Client: The target is the signal recognition particle 19 kDa protein from Thermoprotei: MGGSKRVVVVWPQYLDLTLPRRLGRKLPKNYSVAKPTLDELVSACKELKLECVAERDAKYCRTWYLGGSGRIIIHVSDDVRKLDLLKALSNKIRELRAMSSRSLPRSER

The starting nanobody, numbered sequentially, is: QVQLVESGGGLVQAGGSLRLSCAASGFSISGLYMAWYRQAPGKEREWVAAILGSGSSTKYADSVKGRFTISRDNAKNTVYLQMNSLKPEDTAVYYCYVLDEGSYWGQGTQVTVSA

Backbone model:
């Protein structure tokens, strides 16, 4: 049968290539992306068909002084390891950025 | 090098069943997001089912919910799609998808459901 469900809180800082681990990065740099946004996390979550809710006013404790980044709340089964979830989100953001680049430069550049 | 090889497609009568397999090589599927997509003639490729984790975190498109089951066997490095109660509308090329450092697709396997 299916496993128990749990909630995983994901902050953009967890995936952020530009932050050292002591400031919240949870992934190795080669799995990370530069300055991921809450909107990118939401888009990645939707593309992965994950059940998630955004909390746009949340502030991450290690970088609170830079302003709120928001976070997402994801409902997954207990058999999903947090590291694997973060890798999937980061890799999806990377894919979405690559698709946007291929669509041609933006007129507001 | 990443390879995905689908198998198990074929011709089946409406109401029948098929099990698709997607064997991965060159990487471990353990923990990775994997999915099945399909593309009918003249239509865009559409998402069918997805799995993350060891097998409890699954999602299905509404059109297949209750009829299709995605599963994984990490020891065999293989993902499956059990398709029951098949309808002619399920006729399509079915593609295996994995998200690792990049997006990888199999070559596809044809499923044809006759009335």
């Amino acid at each position: 049968m299916g496993g128990s469900k749990r909630v995983v809180v994901v902050w953009p800082q967890y995936l952020d290539l530009t932050l050292p681990r002591r400031l919240g990065r949870k992934l190795p740099k080669n799995y990370s992306v530069a300055k991921p946004t809450l909107d990118e996390l939401v888009s990645a979550c939707k593309e992965l068909k994950l059940e998630c809710v955004a909390e746009r006013d949340a502030k991450y404790c290690r970088t609170w002084y830079l302003g709120g980044s928001g976070r997402i709340i994801i409902h997954v089964s207990d058999d999903v390891r947090k590291l694997d979830l973060l890798k999937a989100l980061s890799n999806k953001i990377r894919e979405l950025r690559a698709m946007s680049s291929r669509s041609l430069p933006r007129s507001e550049r | 090098q990443v390879q995905l090889v689908e198998s198990g497609g074929g011709l089946v009568q409406a109401g029948g069943s098929l099990r698709l397999s997607c064997a991965a090589s060159g990487f471990s599927i353990s923990g990775l997001y994997m999915a099945w997509y399909r593309q009918a003639p003249g239509k865009e490729r559409e998402w069918v089912a997805a799995i993350l984790g060891s097998g409890s975190s699954t999602k299905y498109a509404d059109s297949v919910k209750g009829r299709f089951t995605i599963s994984r066997d990490n020891a065999k490095n293989t993902v499956y799609l059990q398709m029951n109660s098949l309808k002619p509308e399920d006729t399509a090329v079915y593609y295996c998808y994995v998200l690792d450092e990049g997006s990888y697709w199999g070559q596809g396997t044809q499923v044809t459901v006759s009335a």

How does it sit?

Consultant: All structures and binding effects here are computed, with no experimental measurements. CDR2 hydrogen-bonds around the target's Asp79 loop, while CDR3 lies against the target helix carrying Asn91, Lys92 and Glu95. The binder's Tyr33 touches target Leu48, and its framework Trp47 rests on target Lys49. This is our first template, the best design so far.

Client: Is the D100T design worse at binding than the template?

Consultant: Yes, it is predicted to be worse. In CDR3, threonine keeps aspartate's backbone hydrogen bond to target Asn91. Binder Ser57 loses its bond to target Ser77, but the local contacts don't explain the drop.

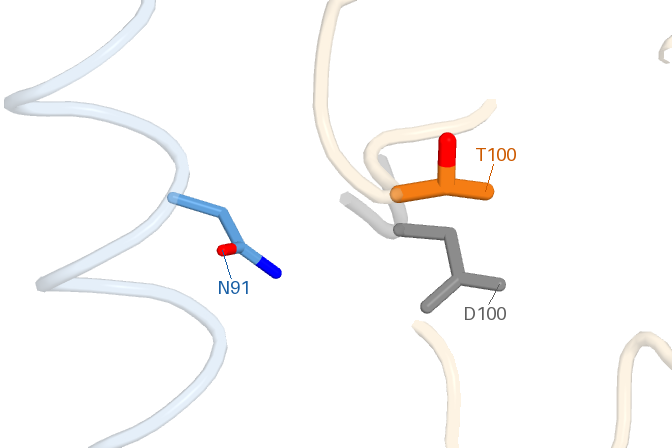
D100T beside target Asn91, with the old side chain gray, the new one orange and target residues blue. In every panel, a dashed line is a polar contact in that particular model; only those that persist from model to model count as bonds in the text.

Client: Tell me whether L52F with E101Q affects binding.

Consultant: It seems to: predicted binding improves, making this the template. In CDR2, Leu52 packs against target Val80, whereas the larger phenylalanine also reaches Asp84, Leu85 and Ala88. In CDR3, Glu101 only grazes the target, while Gln101 rests on its Tyr31 and hydrogen-bonds to the Asn30 backbone. Gln101's own backbone bonds to target Asn91 and Arg94. Either mutation could be responsible.

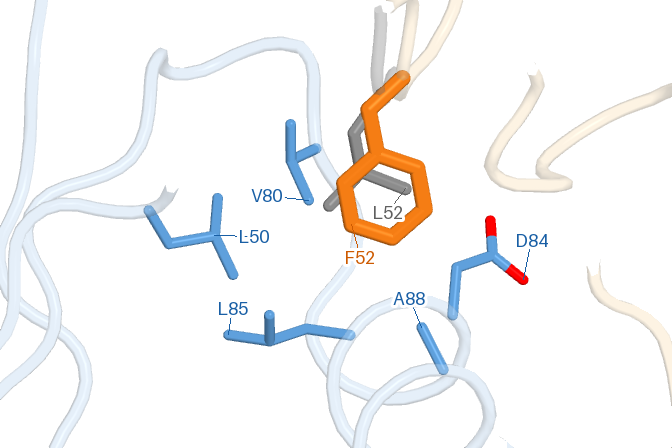
L52F among target Val80, Asp84, Leu85 and Ala88.

Client: Is Q101G predicted to be the better binder?

Consultant: No, far worse. Glycine loses the contacts with target Asn30 and Tyr31 and hardly reaches Asn91 or Arg94. The side chain probably helps hold the loop's backbone in place.

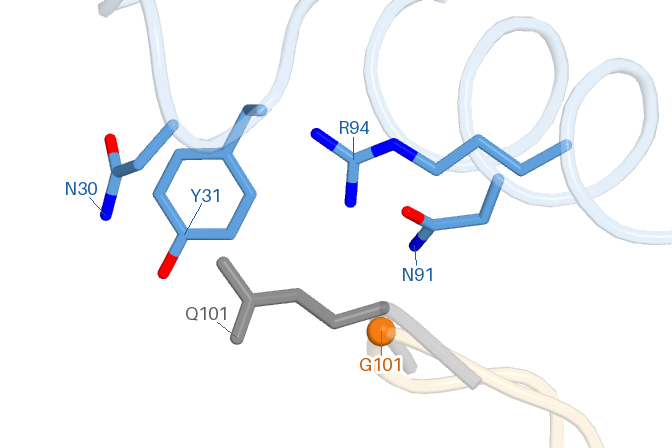
Q101G near target Asn30, Tyr31, Asn91 and Arg94.

Client: How should G53S with S103R rank against the template?

Consultant: Below it, by prediction. In CDR3, Arg103 replaces serine's hydrogen bond to target Glu95 with a salt bridge, but approaches the target's like-charged Arg102. In CDR2, Ser53 gains contact with target Asp84, while binder residues 54 and 55 lose backbone bonds to Asp79. Either change could outweigh the salt bridge.

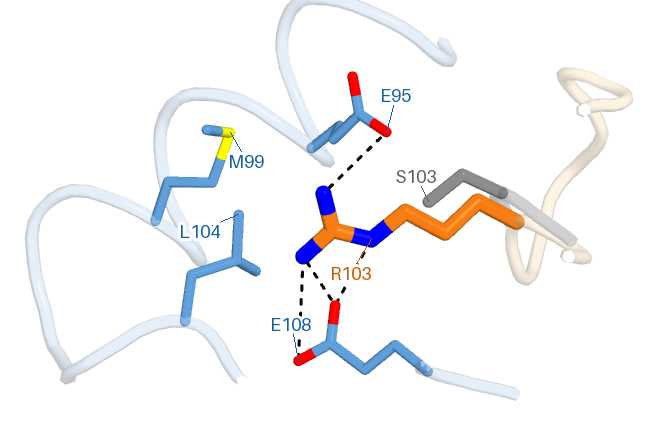
S103R beside target Glu95 and Met99.

Client: How does S57N alter recognition of the target?

Consultant: Predicted recognition is essentially unchanged, so the template stays. This CDR2 residue trades a backbone bond to target Asp79 for hydrogen bonds to Ser77 and packing against Ser77 and Val80, apparently an even exchange.

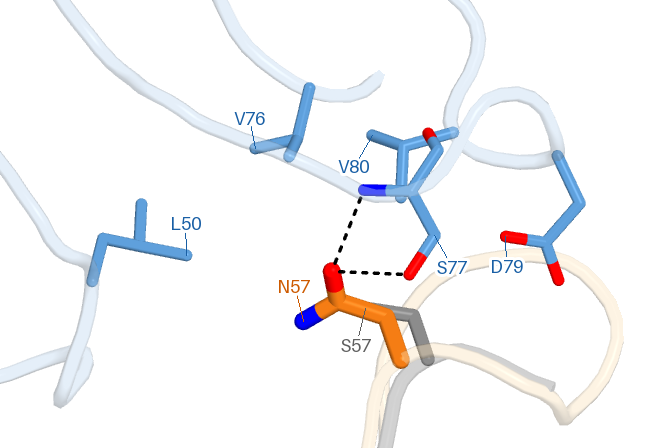
S57N near target Ser77, Asp79 and Val80.

Client: Is Y97E worse at binding than the template?

Consultant: Yes, the prediction is worse. Tyr97 in CDR3 hydrogen-bonds to both Lys92 and Glu95 on the target. Glutamate forms a salt bridge with the first but sits near the second's negative charge. A neutral hydroxyl probably suits this mixed pair better.

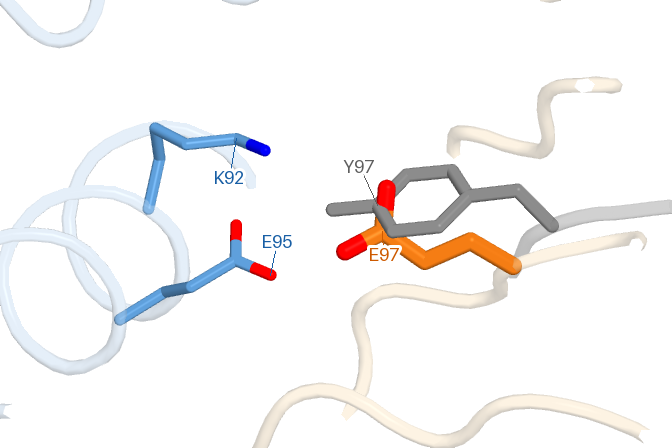
Y97E facing target Lys92 and Glu95.

Client: Tell me whether Y33W affects binding.

Consultant: It seems to: modelled binding improves, and this becomes the template. In the outgoing template, CDR1's Tyr33 only packs against target Leu48. Tryptophan keeps that packing and hydrogen-bonds to the Leu48 backbone, suggesting its ring NH is well placed.

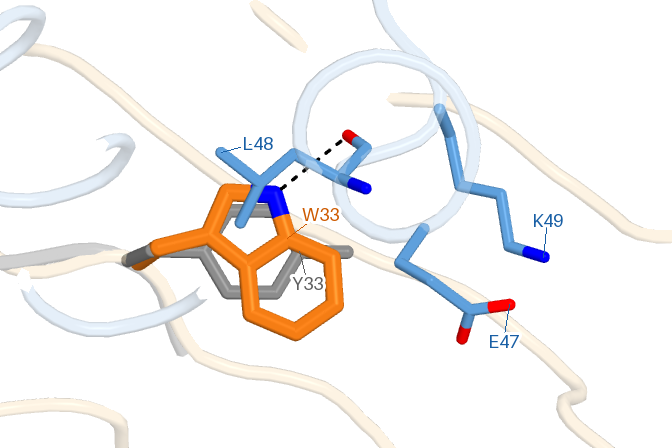
Y33W beside target Glu47, Leu48 and Lys49.

Client: Is F52D with D100E predicted to be the better binder?

Consultant: No, far worse, and its placement is too uncertain to read contacts. Asp100 has little target contact to lose, whereas replacing Phe52 puts a charge by a largely hydrophobic patch flanked by target aspartates. That is the likelier cause, though it isn't isolated.

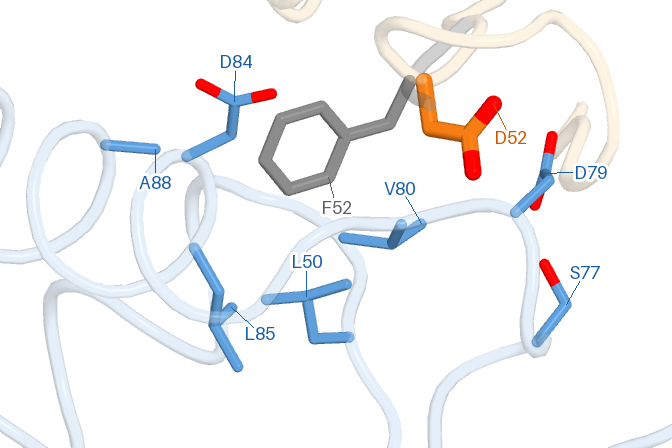
F52D laid onto the template's pose, near target Asp79, Val80, Asp84 and Leu85.

Client: How should Y97L with S103H rank?

Consultant: Far below the template in predicted binding, with no reliable pose. The mutations remove both hydroxyls that bond to target Glu95, and leucine cannot bond to Lys92 either. Those losses may explain it, but their shares are unknown.

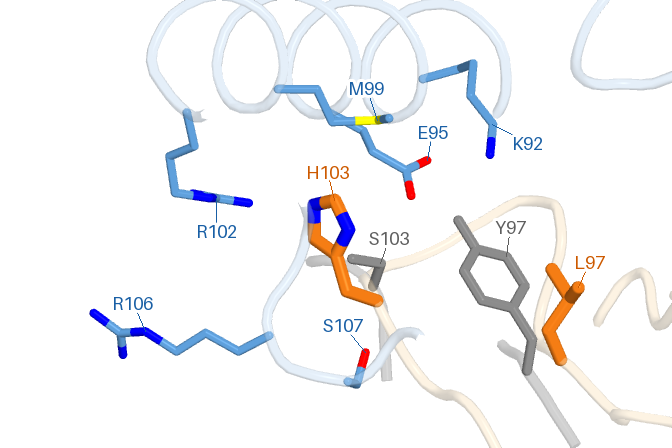
S103H and Y97L near target Lys92, Glu95 and Met99.

Client: How does S57P alter recognition?

Consultant: It is predicted to worsen. In the current template, Ser57 only brushes the target. Proline packs against target Val80, but binder Phe52 loses Val80, Asp84 and Leu85, touching Leu50 instead. The rigid proline may reshape CDR2 and displace that ring.

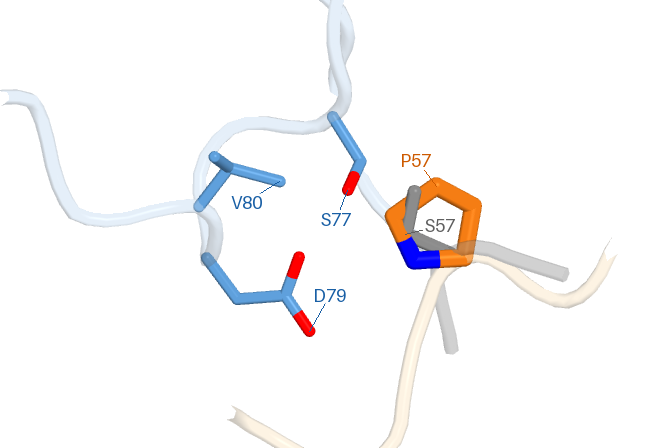
S57P beside target Ser77, Asp79 and Val80.

Client: Is G31S with S56R worse at binding than the template?

Consultant: No, they are predicted to be comparable, and neither mutation is kept. CDR1's Ser31 adds a hydrogen bond to target Asp84, which glycine scarcely touches. CDR2's Arg56 gives up serine's side-chain bond to target Asp79, keeps the backbone bond and forms a salt bridge with Asp78. Such polar gains may barely repay the cost of displacing water.

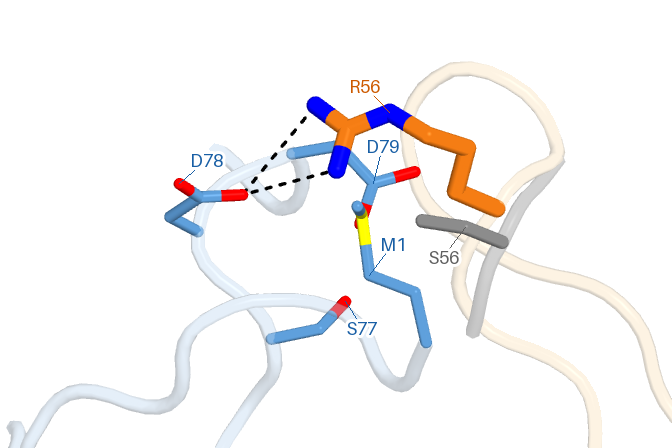
S56R near target Asp78 and Asp79.

Client: Tell me whether G53V with Y104W affects binding.

Consultant: It seems to: predicted binding weakens. Neither residue at CDR3 position 104 contacts the target steadily. Val53 gains packing against target Val80, but binder residues 54 and 55 lose backbone bonds to Asp79, as with Ser53. The loop may need glycine's flexibility, though neither replacement is made alone.

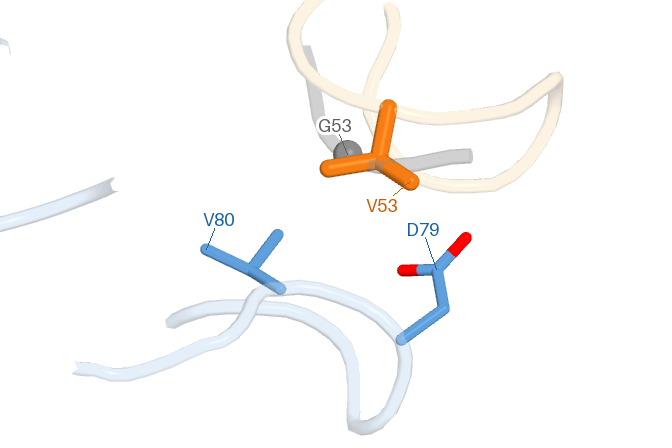
G53V beside target Asp79 and Val80.

Client: Is Q101K with Y104L predicted to be the better binder?

Consultant: No, comparable, so the template stands. Lysine loses glutamine's bonds to target Asn30 and Asn91 but keeps the Tyr31 packing and the backbone bond to Arg94. Binder Asp100 takes over bonding to Asn91, perhaps compensating. Position 104 still makes no lasting contact.

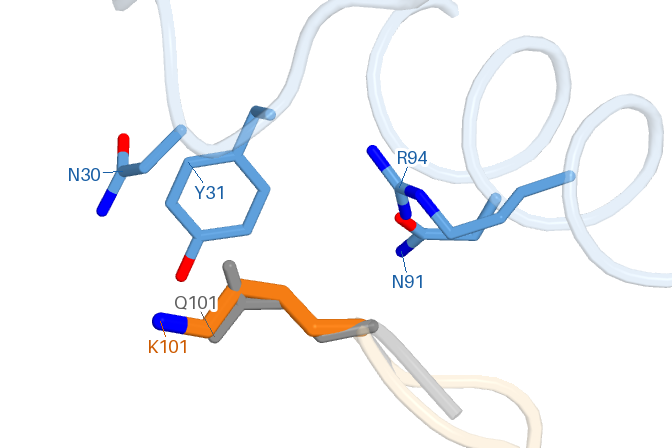
Q101K among target Asn30, Tyr31, Asn91 and Arg94.

Client: How should S54Q rank?

Consultant: Level with the template in the predictions, so it isn't adopted. Serine bonds to target Asp79 through both backbone and side chain. Glutamine keeps a backbone bond and adds packing, suggesting the hydroxyl is replaceable.

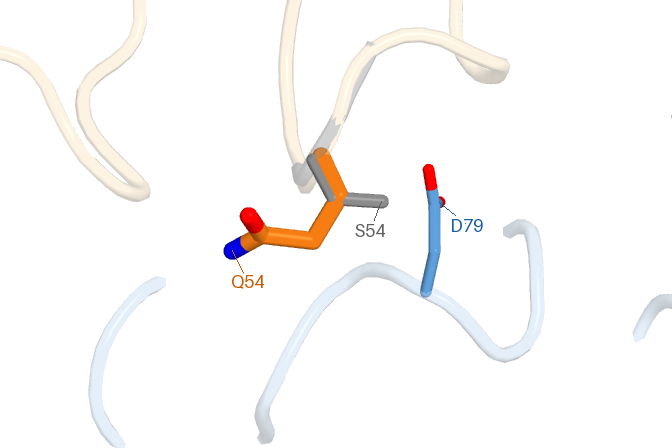
S54Q beside target Asp79.

Client: How does Q101L alter recognition?

Consultant: Predicted recognition worsens sharply, leaving no trustworthy pose. Leucine is branched and cannot make glutamine's side-chain bond to target Asn30. Lysine gets by without that bond, so the site probably favors a long, flexible chain with a polar tip.

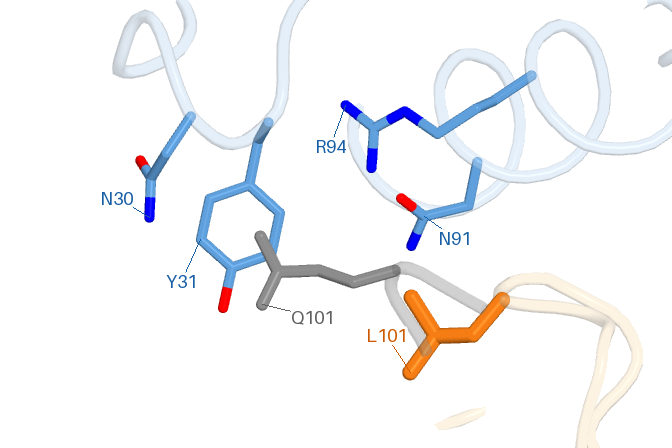
Q101L laid onto the template's pose, near target Asn30, Tyr31, Asn91 and Arg94.

Client: Is L99Q with D100Y worse at binding than the template?

Consultant: Yes, it is expected to be. In CDR3, Leu99 packs against target Ala88, Asn91 and Lys92. Glutamine adds a bond to Asn91 but loses Ala88, and Tyr100 finds no steady partner. Binder Phe52 also leaves Ala88, while Gln101 loses its bonds to target Asn30 and Asn91, gaining one to Tyr31. Poorer hydrophobic packing may contribute, but either mutation could cause these shifts.

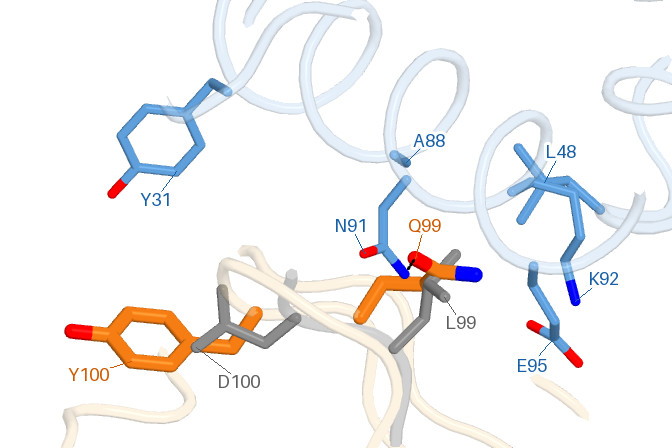
L99Q and D100Y near target Tyr31, Ala88, Asn91 and Lys92.

Client: Tell me whether F52Y with S54Y affects binding.

Consultant: It seems to: predicted binding weakens greatly. Tyr52 leaves phenylalanine's patch, bonding to the backbone of target Leu48 and Lys49 and packing against Leu50. Tyr54 loses all of serine's bonds to target Asp79. The added hydroxyl at 52, the bulk at 54, or both may dislodge CDR2.

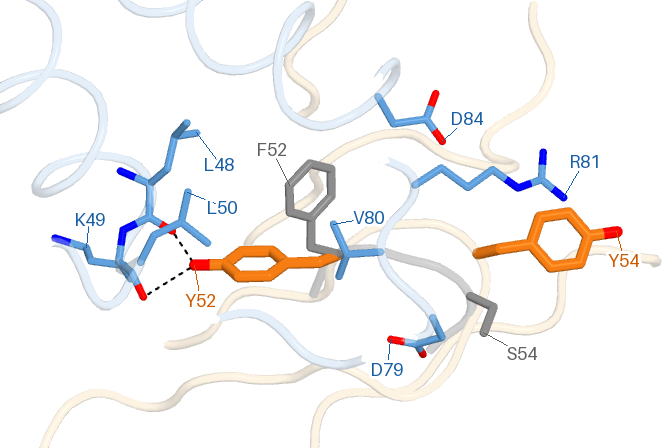
F52Y and S54Y near target Leu48, Lys49, Leu50 and Asp79.

Client: Which design is best overall?

Consultant: The one carrying Y33W, L52F and E101Q, which has a confidently modelled interface and is predicted to bind far better than the start: QVQLVESGGGLVQAGGSLRLSCAASGFSISGLWMAWYRQAPGKEREWVAAIFGSGSSTKYADSVKGRFTISRDNAKNTVYLQMNSLKPEDTAVYYCYVLDQGSYWGQGTQVTVSA

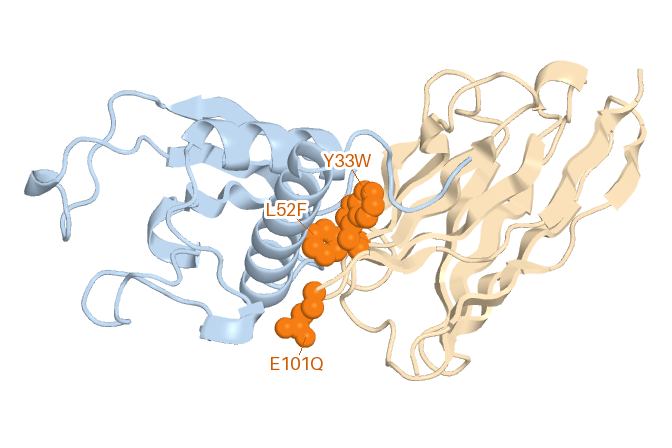
The final complex, target pale blue and binder pale orange, with side chains that differ from the start as orange spheres.

Client: What does this target want from a binder?

Consultant: The predictions favor Phe52 on the target's Val80, Leu85 and Ala88 patch, hydrophobic Leu99 nearby, and Trp33 packing and bonding at target Leu48. They favor a long, polar residue at 101 against target Tyr31, neutral hydroxyls at 97 and 103 for target Glu95, and a CDR2 backbone that cradles target Asp79, probably helped by Gly53. Positions 54, 56 and 57 tolerate some polar substitutions.

They argue against glycine or leucine at 101, glutamate at 97, proline at 57 and threonine at 100. Less certainly, because these mutations come in pairs, they disfavor polar groups at 52, side chains at 53 and a bulky ring at 54. None of the designs with a new salt bridge improves predicted binding.